The target is the ATP-dependent Clp protease adaptor protein ClpS from Bacteroidota: MNTPHIHIYAAVKPEEEHDVDVLTDVQQPWSLIVWNDEVNTFDWVIETLVDVCGHSEEQAEQCALMIHFKGKYAVKNGDYDTLKPMCDAITERGIGATVETVADK

The starting binder is a nanobody, numbered sequentially along its chain: EVQLVESGGGLVQPGGSLTLSCAASGSTSGIIGMAWYRQAPGKKRELVAGISSSGLPLYMDSVKGRFTISRDNAKNSVYLQMNSLRAEDTAVYYCTARHDDPSGRYFTQYWGQGTLVTVSS

This is the structural model for those sequences.
């Protein structure tokens, strides 16, 4: 699943009770955040993103750059149930990762 | 083991352009990515743009469309073309390089000494 809808208009305030009755919670994207550390090599991070998240080598390289230079980066958006196993697989490899909601930035 | 020397900073009017250069020397074969950060007086250092050894660029939103990062592998140099400069772009610009150890287990971050860019009328 490499085509998440990343267009963020989170500043638009949804109607709260109306949103509960609609499957808009399925459209509230979760983010798989990968965190930089001082130990994992660039190649290891790239390999992990290819193997676990299904990124192309080019996408994984760009993510690794962002993780390193920004300190963290959202490498994939999607459903919690899809992202959580990926997060666990990444952390098992010694790379810091969390699954977070796309709330206020 | 890696030395980074920035150049190209200076005084420019709003709307003007500058090109920053960063020349890398030493053990450059292990460099996997380079970036520019900037630090304005009284503010935290912030990422501006980066580029991988394969040439993939990244840009922060504040500079997208105005700045272009590029590299010349023959010269071990990275360039930041800055167009449509604004007063808020005034800062010391630092070049940095990530060098991964030949063993593949560790990396080192190298920094240049910085070059000042002043955007003022």
């Amino acid at each position: 699943m490499n085509t998440p809808h990343i267009h963020i208009y989170a500043a638009v305030k949804p109607e709260e009770e109306h949103d509960v009755d609609v499957l808009t919670d399925v459209q509230q994207p979760w983010s798989l955040i990968v965190w930089n550390d001082e130990v994992n090599t660039f190649d290891w991070v790239i390999e992990t993103l290819v193997d676990v998240c299904g990124h192309s080598e080019e996408q994984a390289e760009q993510c690794a750059l962002m993780i390193h230079f920004k300190g963290k980066y959202a490498v994939k958006n999607g459903d919690y149930d899809t992202l959580k196993p990926m997060c666990d697989a990444i952390t098992e490899r010694g790379i810091g990762a969390t699954v977070e909601t796309v709330a206020d930035k | 083991e890696v030395q980074l020397v920035e150049s190209g900073g200076g005084l420019v009017q709003p709307g003007g352009s500058l090109t920053l250069s960063c020349a890398a020397s030493g053990s450059t074969s292990g460099i996997i990515g380079m970036a520019w950060y900037r630090q304005a007086p009284g503010k935290k250092r912030e990422l501006v743009a980066g580029i991988s050894s394969s040439g993939l660029p990244l840009y922060m939103d504040s500079v997208k469309g105005r700045f272009t990062i590029s590299r010349d592998n023959a010269k071990n140099s990275v360039y930041l073309q800055m167009n449509s400069l604004r007063a808020e772009d005034t800062a010391v610009y630092y070049c940095t390089a990530r060098h991964d150890d030949p063993s593949g287990r560790y990396f080192t971050q190298y920094w240049g000494q910085g070059t000042l860019v002043t955007v003022s009328s």

All structures and changes in binding described here come from a computational model's assessment of predicted interfaces, not from measurements.

What happens with arginine in place of the binder's Ser54, a CDR2 residue that hydrogen-bonds to the target's Glu61? Predicted binding is about the same, so the starting design remains the parent sequence, the best so far and the basis for the next mutation. Arg54 lies against Glu61 and forms a salt bridge, which may be worth little more than the hydrogen bond it replaces.

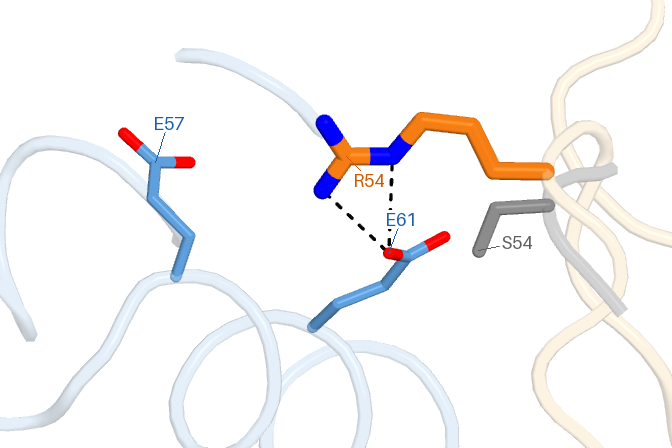
Arginine in place of Ser54 near target Glu57 and Glu61, with the old side chain gray, the new one orange and target residues blue. In every panel, a dashed line is a polar contact in that particular model; the text follows the consensus of the predictions, so the two can differ.

How does the binder fare with leucine in place of Phe107, whose ring in CDR3 rests against the target's Glu38 and His68? The mutation is disfavored by the calculation and is dropped. The model cannot place this design with confidence, so its contacts are unknown. Possibly leucine is too small to cover the surface that the flat ring does.

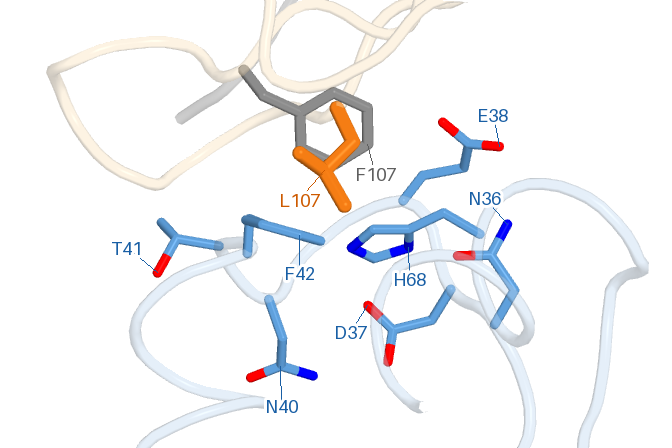
Leucine in place of Phe107, shown with target residues including Glu38 and His68.

The binder's Thr96, in CDR3, touches the target's Phe69. What comes of glutamine in its place? This is computed to be unfavorable, and threonine stays. No reliable pose is available to explain why, though a longer polar side chain may be hard to accommodate beside the aromatic ring.

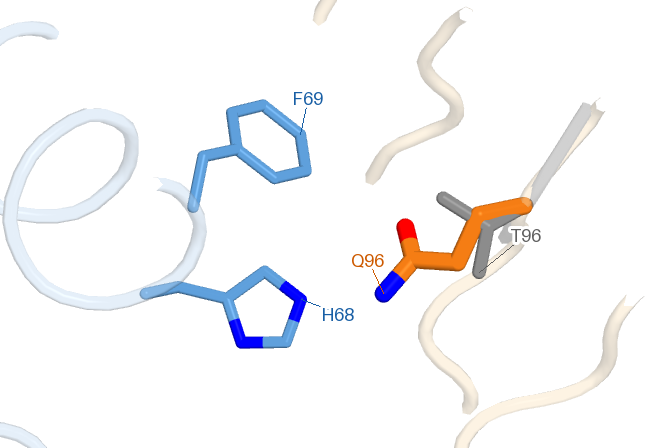
Glutamine in place of Thr96, beside target His68 and Phe69.

What is the effect of glycine in place of Ser52, which in the binder's CDR2 hydrogen-bonds to target Glu61 and lies against both it and Leu65? The calculation is essentially indifferent, and the parent sequence is retained. Gly52 only grazes those residues, which suggests that the serine's contacts add little on balance.

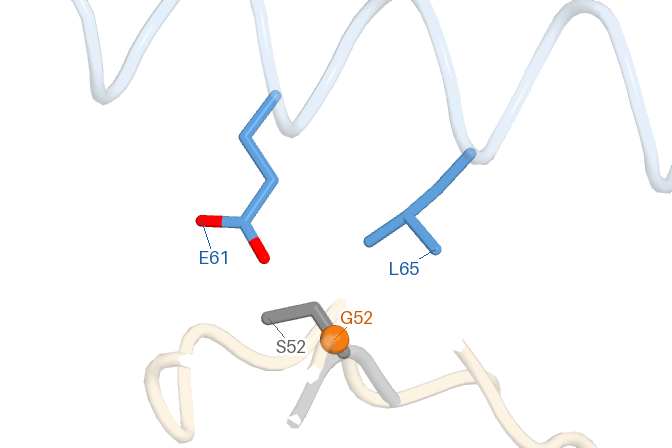
Glycine in place of Ser52, facing target Glu61 and Leu65.

Arg98 in the binder's CDR3 hydrogen-bonds to the backbone of target Asn40 and to His68, against which it also rests. How does phenylalanine do in its place? It is predicted to diminish binding and is not kept. The bound arrangement is uncertain, but a phenyl ring cannot donate arginine's hydrogen bonds, a plausible source of the loss.

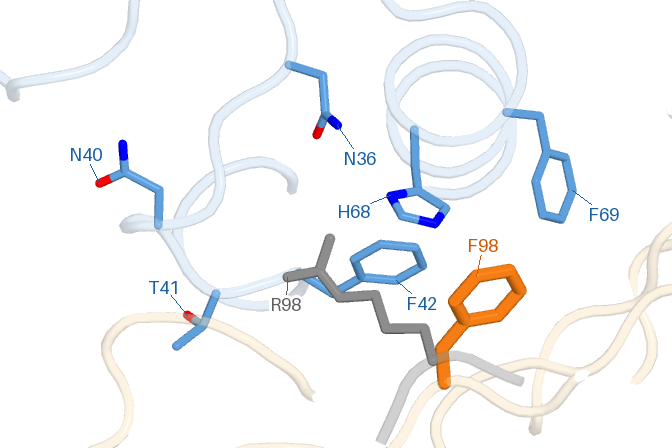
Phenylalanine in place of Arg98, among target residues including Asn40, Phe42 and His68.

What about tryptophan in place of the binder's Phe107, the ring that meets target Glu38 and His68? This design is favored by the calculation and becomes the parent sequence. Trp107 keeps those contacts, extends to target Asp37 and hydrogen-bonds to its backbone. Taken with the leucine result, this suggests that the site suits a broad aromatic face, with the indole NH supplying a donor that phenylalanine lacks.

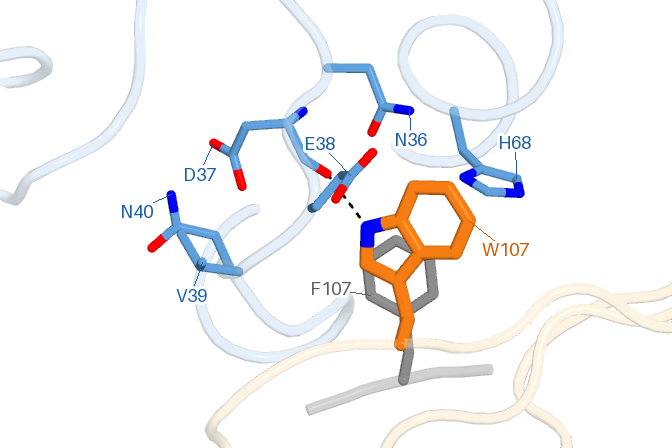
Tryptophan in place of Phe107, with target residues including Asp37, Glu38 and His68.

In this parent sequence, Leu56 of CDR2 lies along the target's helical residues Glu58, Glu61 and Gln62. What does isoleucine do in its place? The mutation is predicted to boost binding and is carried forward. Ile56 touches the same residues, so the contacts do not explain the gain. Branching closer to the backbone might steady the loop or improve the fit.

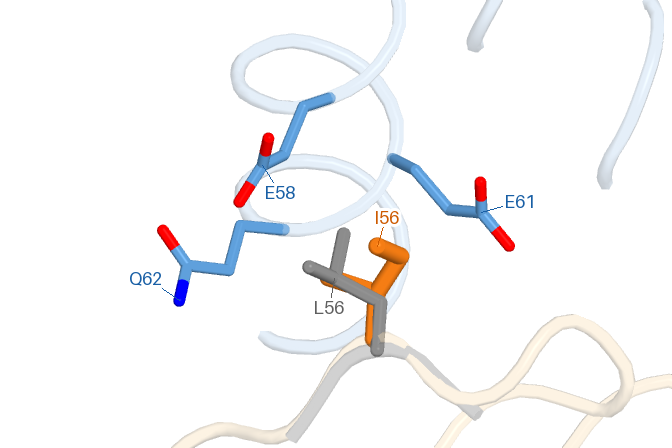
Isoleucine in place of Leu56 near target Glu58, Glu61 and Gln62, with the old binder laid onto the new pose.

The binder's Ala35, in CDR1, sits against target Phe69, while its Ser54 hydrogen-bonds to target Glu61. What follows from tyrosine in place of Ala35 together with arginine in place of Ser54? The pair is computed to be strongly unfavorable, and neither mutation is kept. No trustworthy pose emerges. Since Arg54 alone is neutral in the starting design, suspicion falls on the tyrosine, which probably lacks room beside Phe69.

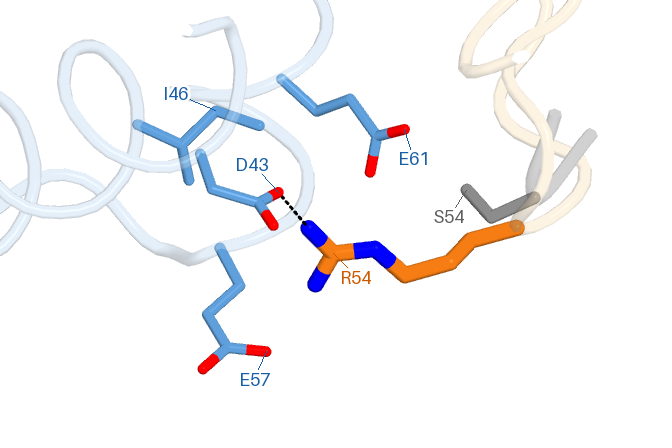
Arginine in place of Ser54, with target Asp43, Ile46, Glu57 and Glu61.

How does the design respond to valine in place of Ile32, a CDR1 residue in contact with the target's Phe42? The calculation favors it, and Val32 enters the parent sequence. Valine still meets Phe42, and no new contact accounts for the improvement. Being one carbon smaller, it may settle against the ring more comfortably.

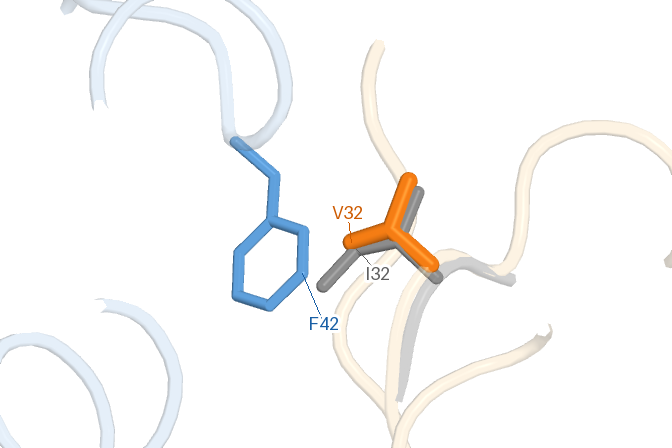
Valine in place of Ile32, next to target Phe42.

The binder's Gly33, in CDR1, only brushes target Leu65 and Phe69, and its Leu58, in CDR2, rests on target Leu65 and Met66. What results from alanine in place of Gly33 plus isoleucine in place of Leu58? Together they are computed to be favorable, and both join the parent sequence. Ala33 reaches target Phe42 and Phe69, while Ile58 keeps leucine's contacts and adds target Gln62. The backbone of binder Pro57 loses its hydrogen bond to Gln62. Fuller packing may outweigh that loss, though this design cannot show which mutation is responsible.

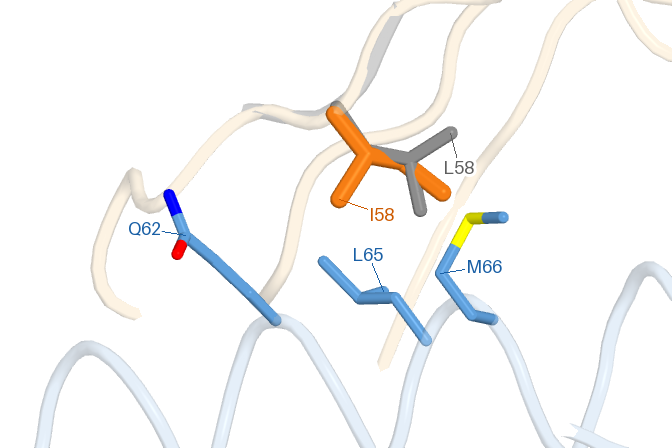
Isoleucine in place of Leu58, against target Gln62, Leu65 and Met66.

What happens with lysine in place of the binder's Ser52, which now hydrogen-bonds to target Glu61 and touches Leu65? Binding is predicted to diminish, so serine remains. Lys52 lies against target Phe42 and Leu65 without pairing with Glu61. Elsewhere, binder Pro57 regains its bond to target Gln62 and binder Asp100 meets target Thr41. Because glycine is tolerated here, the likelier cost is a long, charged side chain among hydrophobic neighbors, rather than the missing hydroxyl.

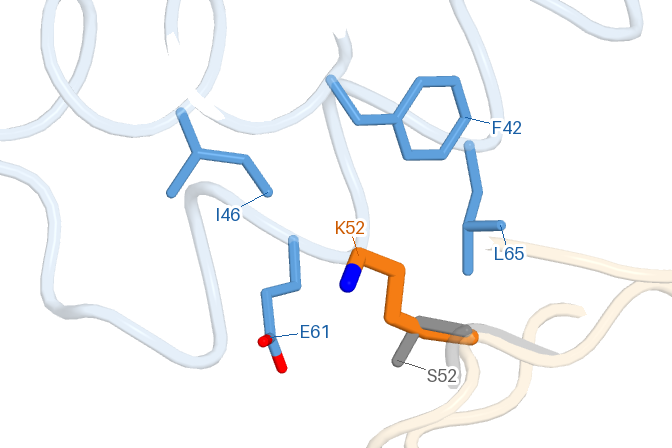
Lysine in place of Ser52, with target Phe42, Ile46, Glu61 and Leu65.

The binder's Arg98 now contacts target Phe42 as well as His68, and still hydrogen-bonds to His68 and the Asn40 backbone. How does glutamine fare in its place? It is disfavored by the calculation, and the parent sequence stands. Gln98 preserves the interactions with His68 but loses Asn40 and Phe42. New contacts from binder Ser52, Asp100 and Trp107 to target Phe42, Thr41 and Val39, respectively, apparently do not compensate. With phenylalanine also disfavored, the position seems to need both reach and hydrogen-bond donors.

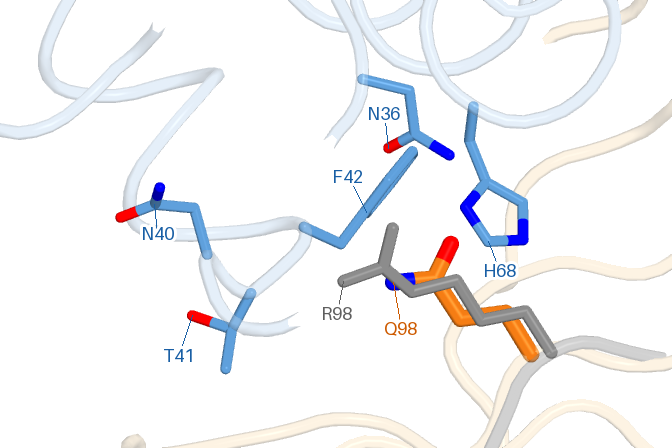
Glutamine in place of Arg98, near target residues including Asn40, Phe42 and His68.

The binder's Ala33 touches target Phe42 and Phe69, and its Ile56 touches target Glu58, Glu61 and Gln62. What is the effect of glycine in place of Ala33 along with valine in place of Ile56? The combination is computed to be roughly neutral and is not adopted. Gly33 makes only glancing contact with target Leu65 and Phe69, while Val56 keeps isoleucine's partners. Either both mutations matter little or their effects cancel.

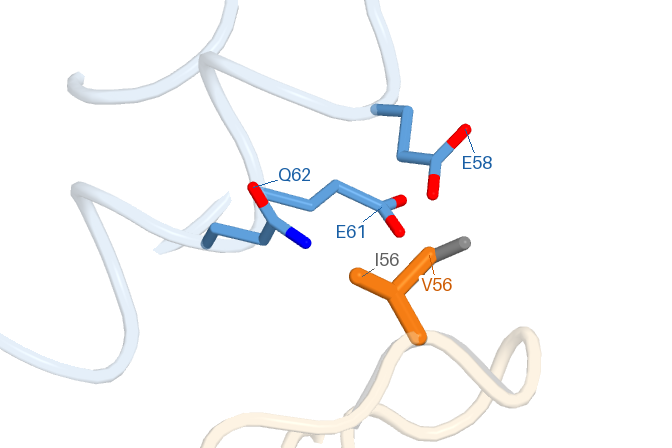
Valine in place of Ile56 in the paired design, with target Glu58, Glu61 and Gln62.

And valine in place of the binder's Ile56 alone, at the same contact with target Glu58, Glu61 and Gln62? Predicted binding hardly moves, and isoleucine stays. The contacts are preserved, consistent with either beta-branched residue suiting this spot. Comparison with the preceding design implies that the Ala33 methyl group contributes little, which points indirectly to Ile58 as the source of their earlier joint gain.

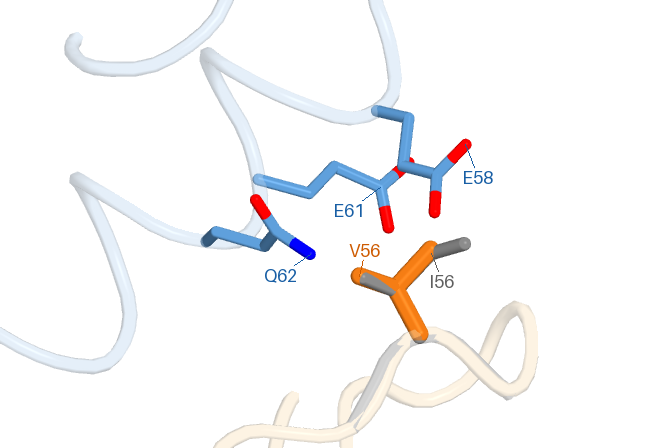
Valine in place of Ile56 on its own, beside target Glu58, Glu61 and Gln62.

What comes of proline in place of the binder's Ile58, which spans target Gln62, Leu65 and Met66? The calculation disfavors this design, and it is set aside. Pro58 touches the same residues, but its neighbors shift. Binder Ile56 loses target Glu58 and Glu61, and binder Met60 loses target Met66. Meanwhile binder Ser52 gains contact with target Phe42 and Glu61, and the backbone of binder Ser53 hydrogen-bonds to Glu61. Proline's constrained backbone probably reshapes CDR2 at the expense of its overall fit.

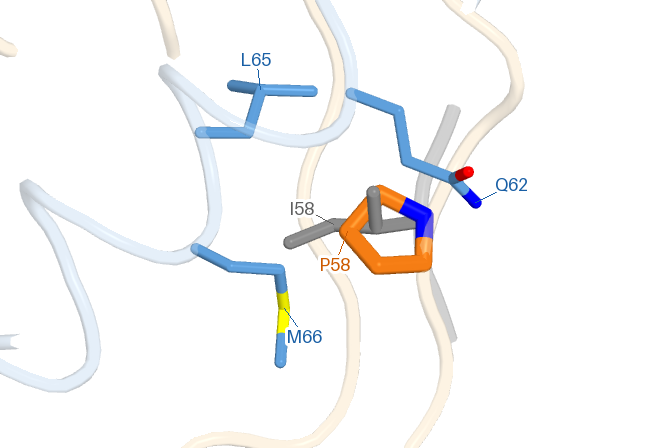
Proline in place of Ile58, facing target Gln62, Leu65 and Met66.

How does the binder do with glutamine in place of Ala35, whose methyl group meets the target's Phe69? The mutation is predicted to diminish binding sharply, and alanine is retained. Gln35 still touches Phe69, but binder Ala33 loses target Phe42 and Phe69, and binder Tyr37 loses its hydrogen bond to the Phe69 backbone. Binder Ser52, Ile58 and Asp100 pick up contacts with target Glu61, Phe69 and Thr41, respectively. As suspected for tyrosine, extra bulk here seems to push the surrounding residues out of position.

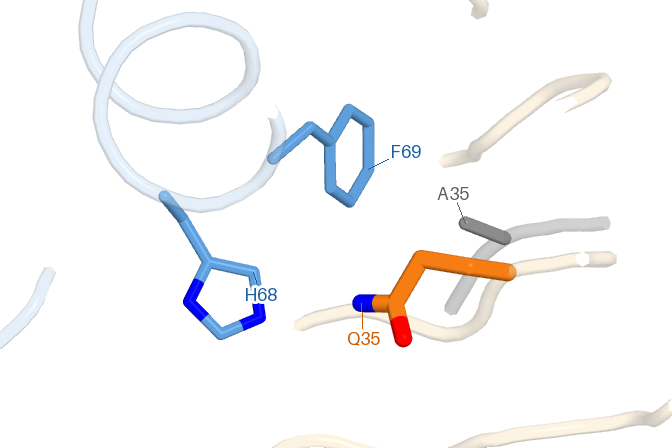
Glutamine in place of Ala35, close to target His68 and Phe69.

The best design overall carries Val32, Ala33, Ile56, Ile58 and Trp107. It is strongly favored by the calculation over the start, and its interface is predicted with confidence: EVQLVESGGGLVQPGGSLTLSCAASGSTSGIVAMAWYRQAPGKKRELVAGISSSGIPIYMDSVKGRFTISRDNAKNSVYLQMNSLRAEDTAVYYCTARHDDPSGRYWTQYWGQGTLVTVSS

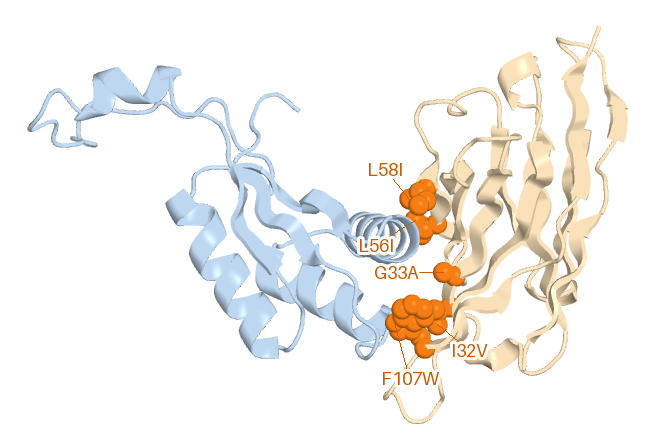
The whole final complex, with the target pale blue, the binder pale orange and the side chains that differ from the start as orange spheres.

The predictions favor a binder that fits compact side chains around the target's hydrophobic helical residues Phe42, Leu65, Met66 and Phe69. On the binder, that means valine at 32, alanine or glycine at 33, alanine at 35 and threonine at 96. In CDR2, beta-branched residues are preferred, with isoleucine or valine at 56 and probably isoleucine at 58. Framework residues Tyr37, Leu47 and Met60 complete the modelled contact around target Met66, Phe69 and Lys70, although no mutation tests them.

Toward the target's loop from Asp37 to Asn40 and the nearby His68, the calculation prefers large side chains that both pack and donate hydrogen bonds to the backbone, namely tryptophan at binder position 107 and arginine at 98. The binder's untested Asp100 and Gln109 add hydrogen bonds to the target's Phe42 backbone and His68, respectively. The serines facing target Glu61 are more forgiving, since glycine at 52 or arginine at 54 leaves predicted binding about level.

Above all, the predictions argue against bulk at binder position 35. They also disfavor glutamine at 96, lysine at 52, proline at 58, leucine at 107, and replacements for Arg98 that give up its reach or its hydrogen bonds.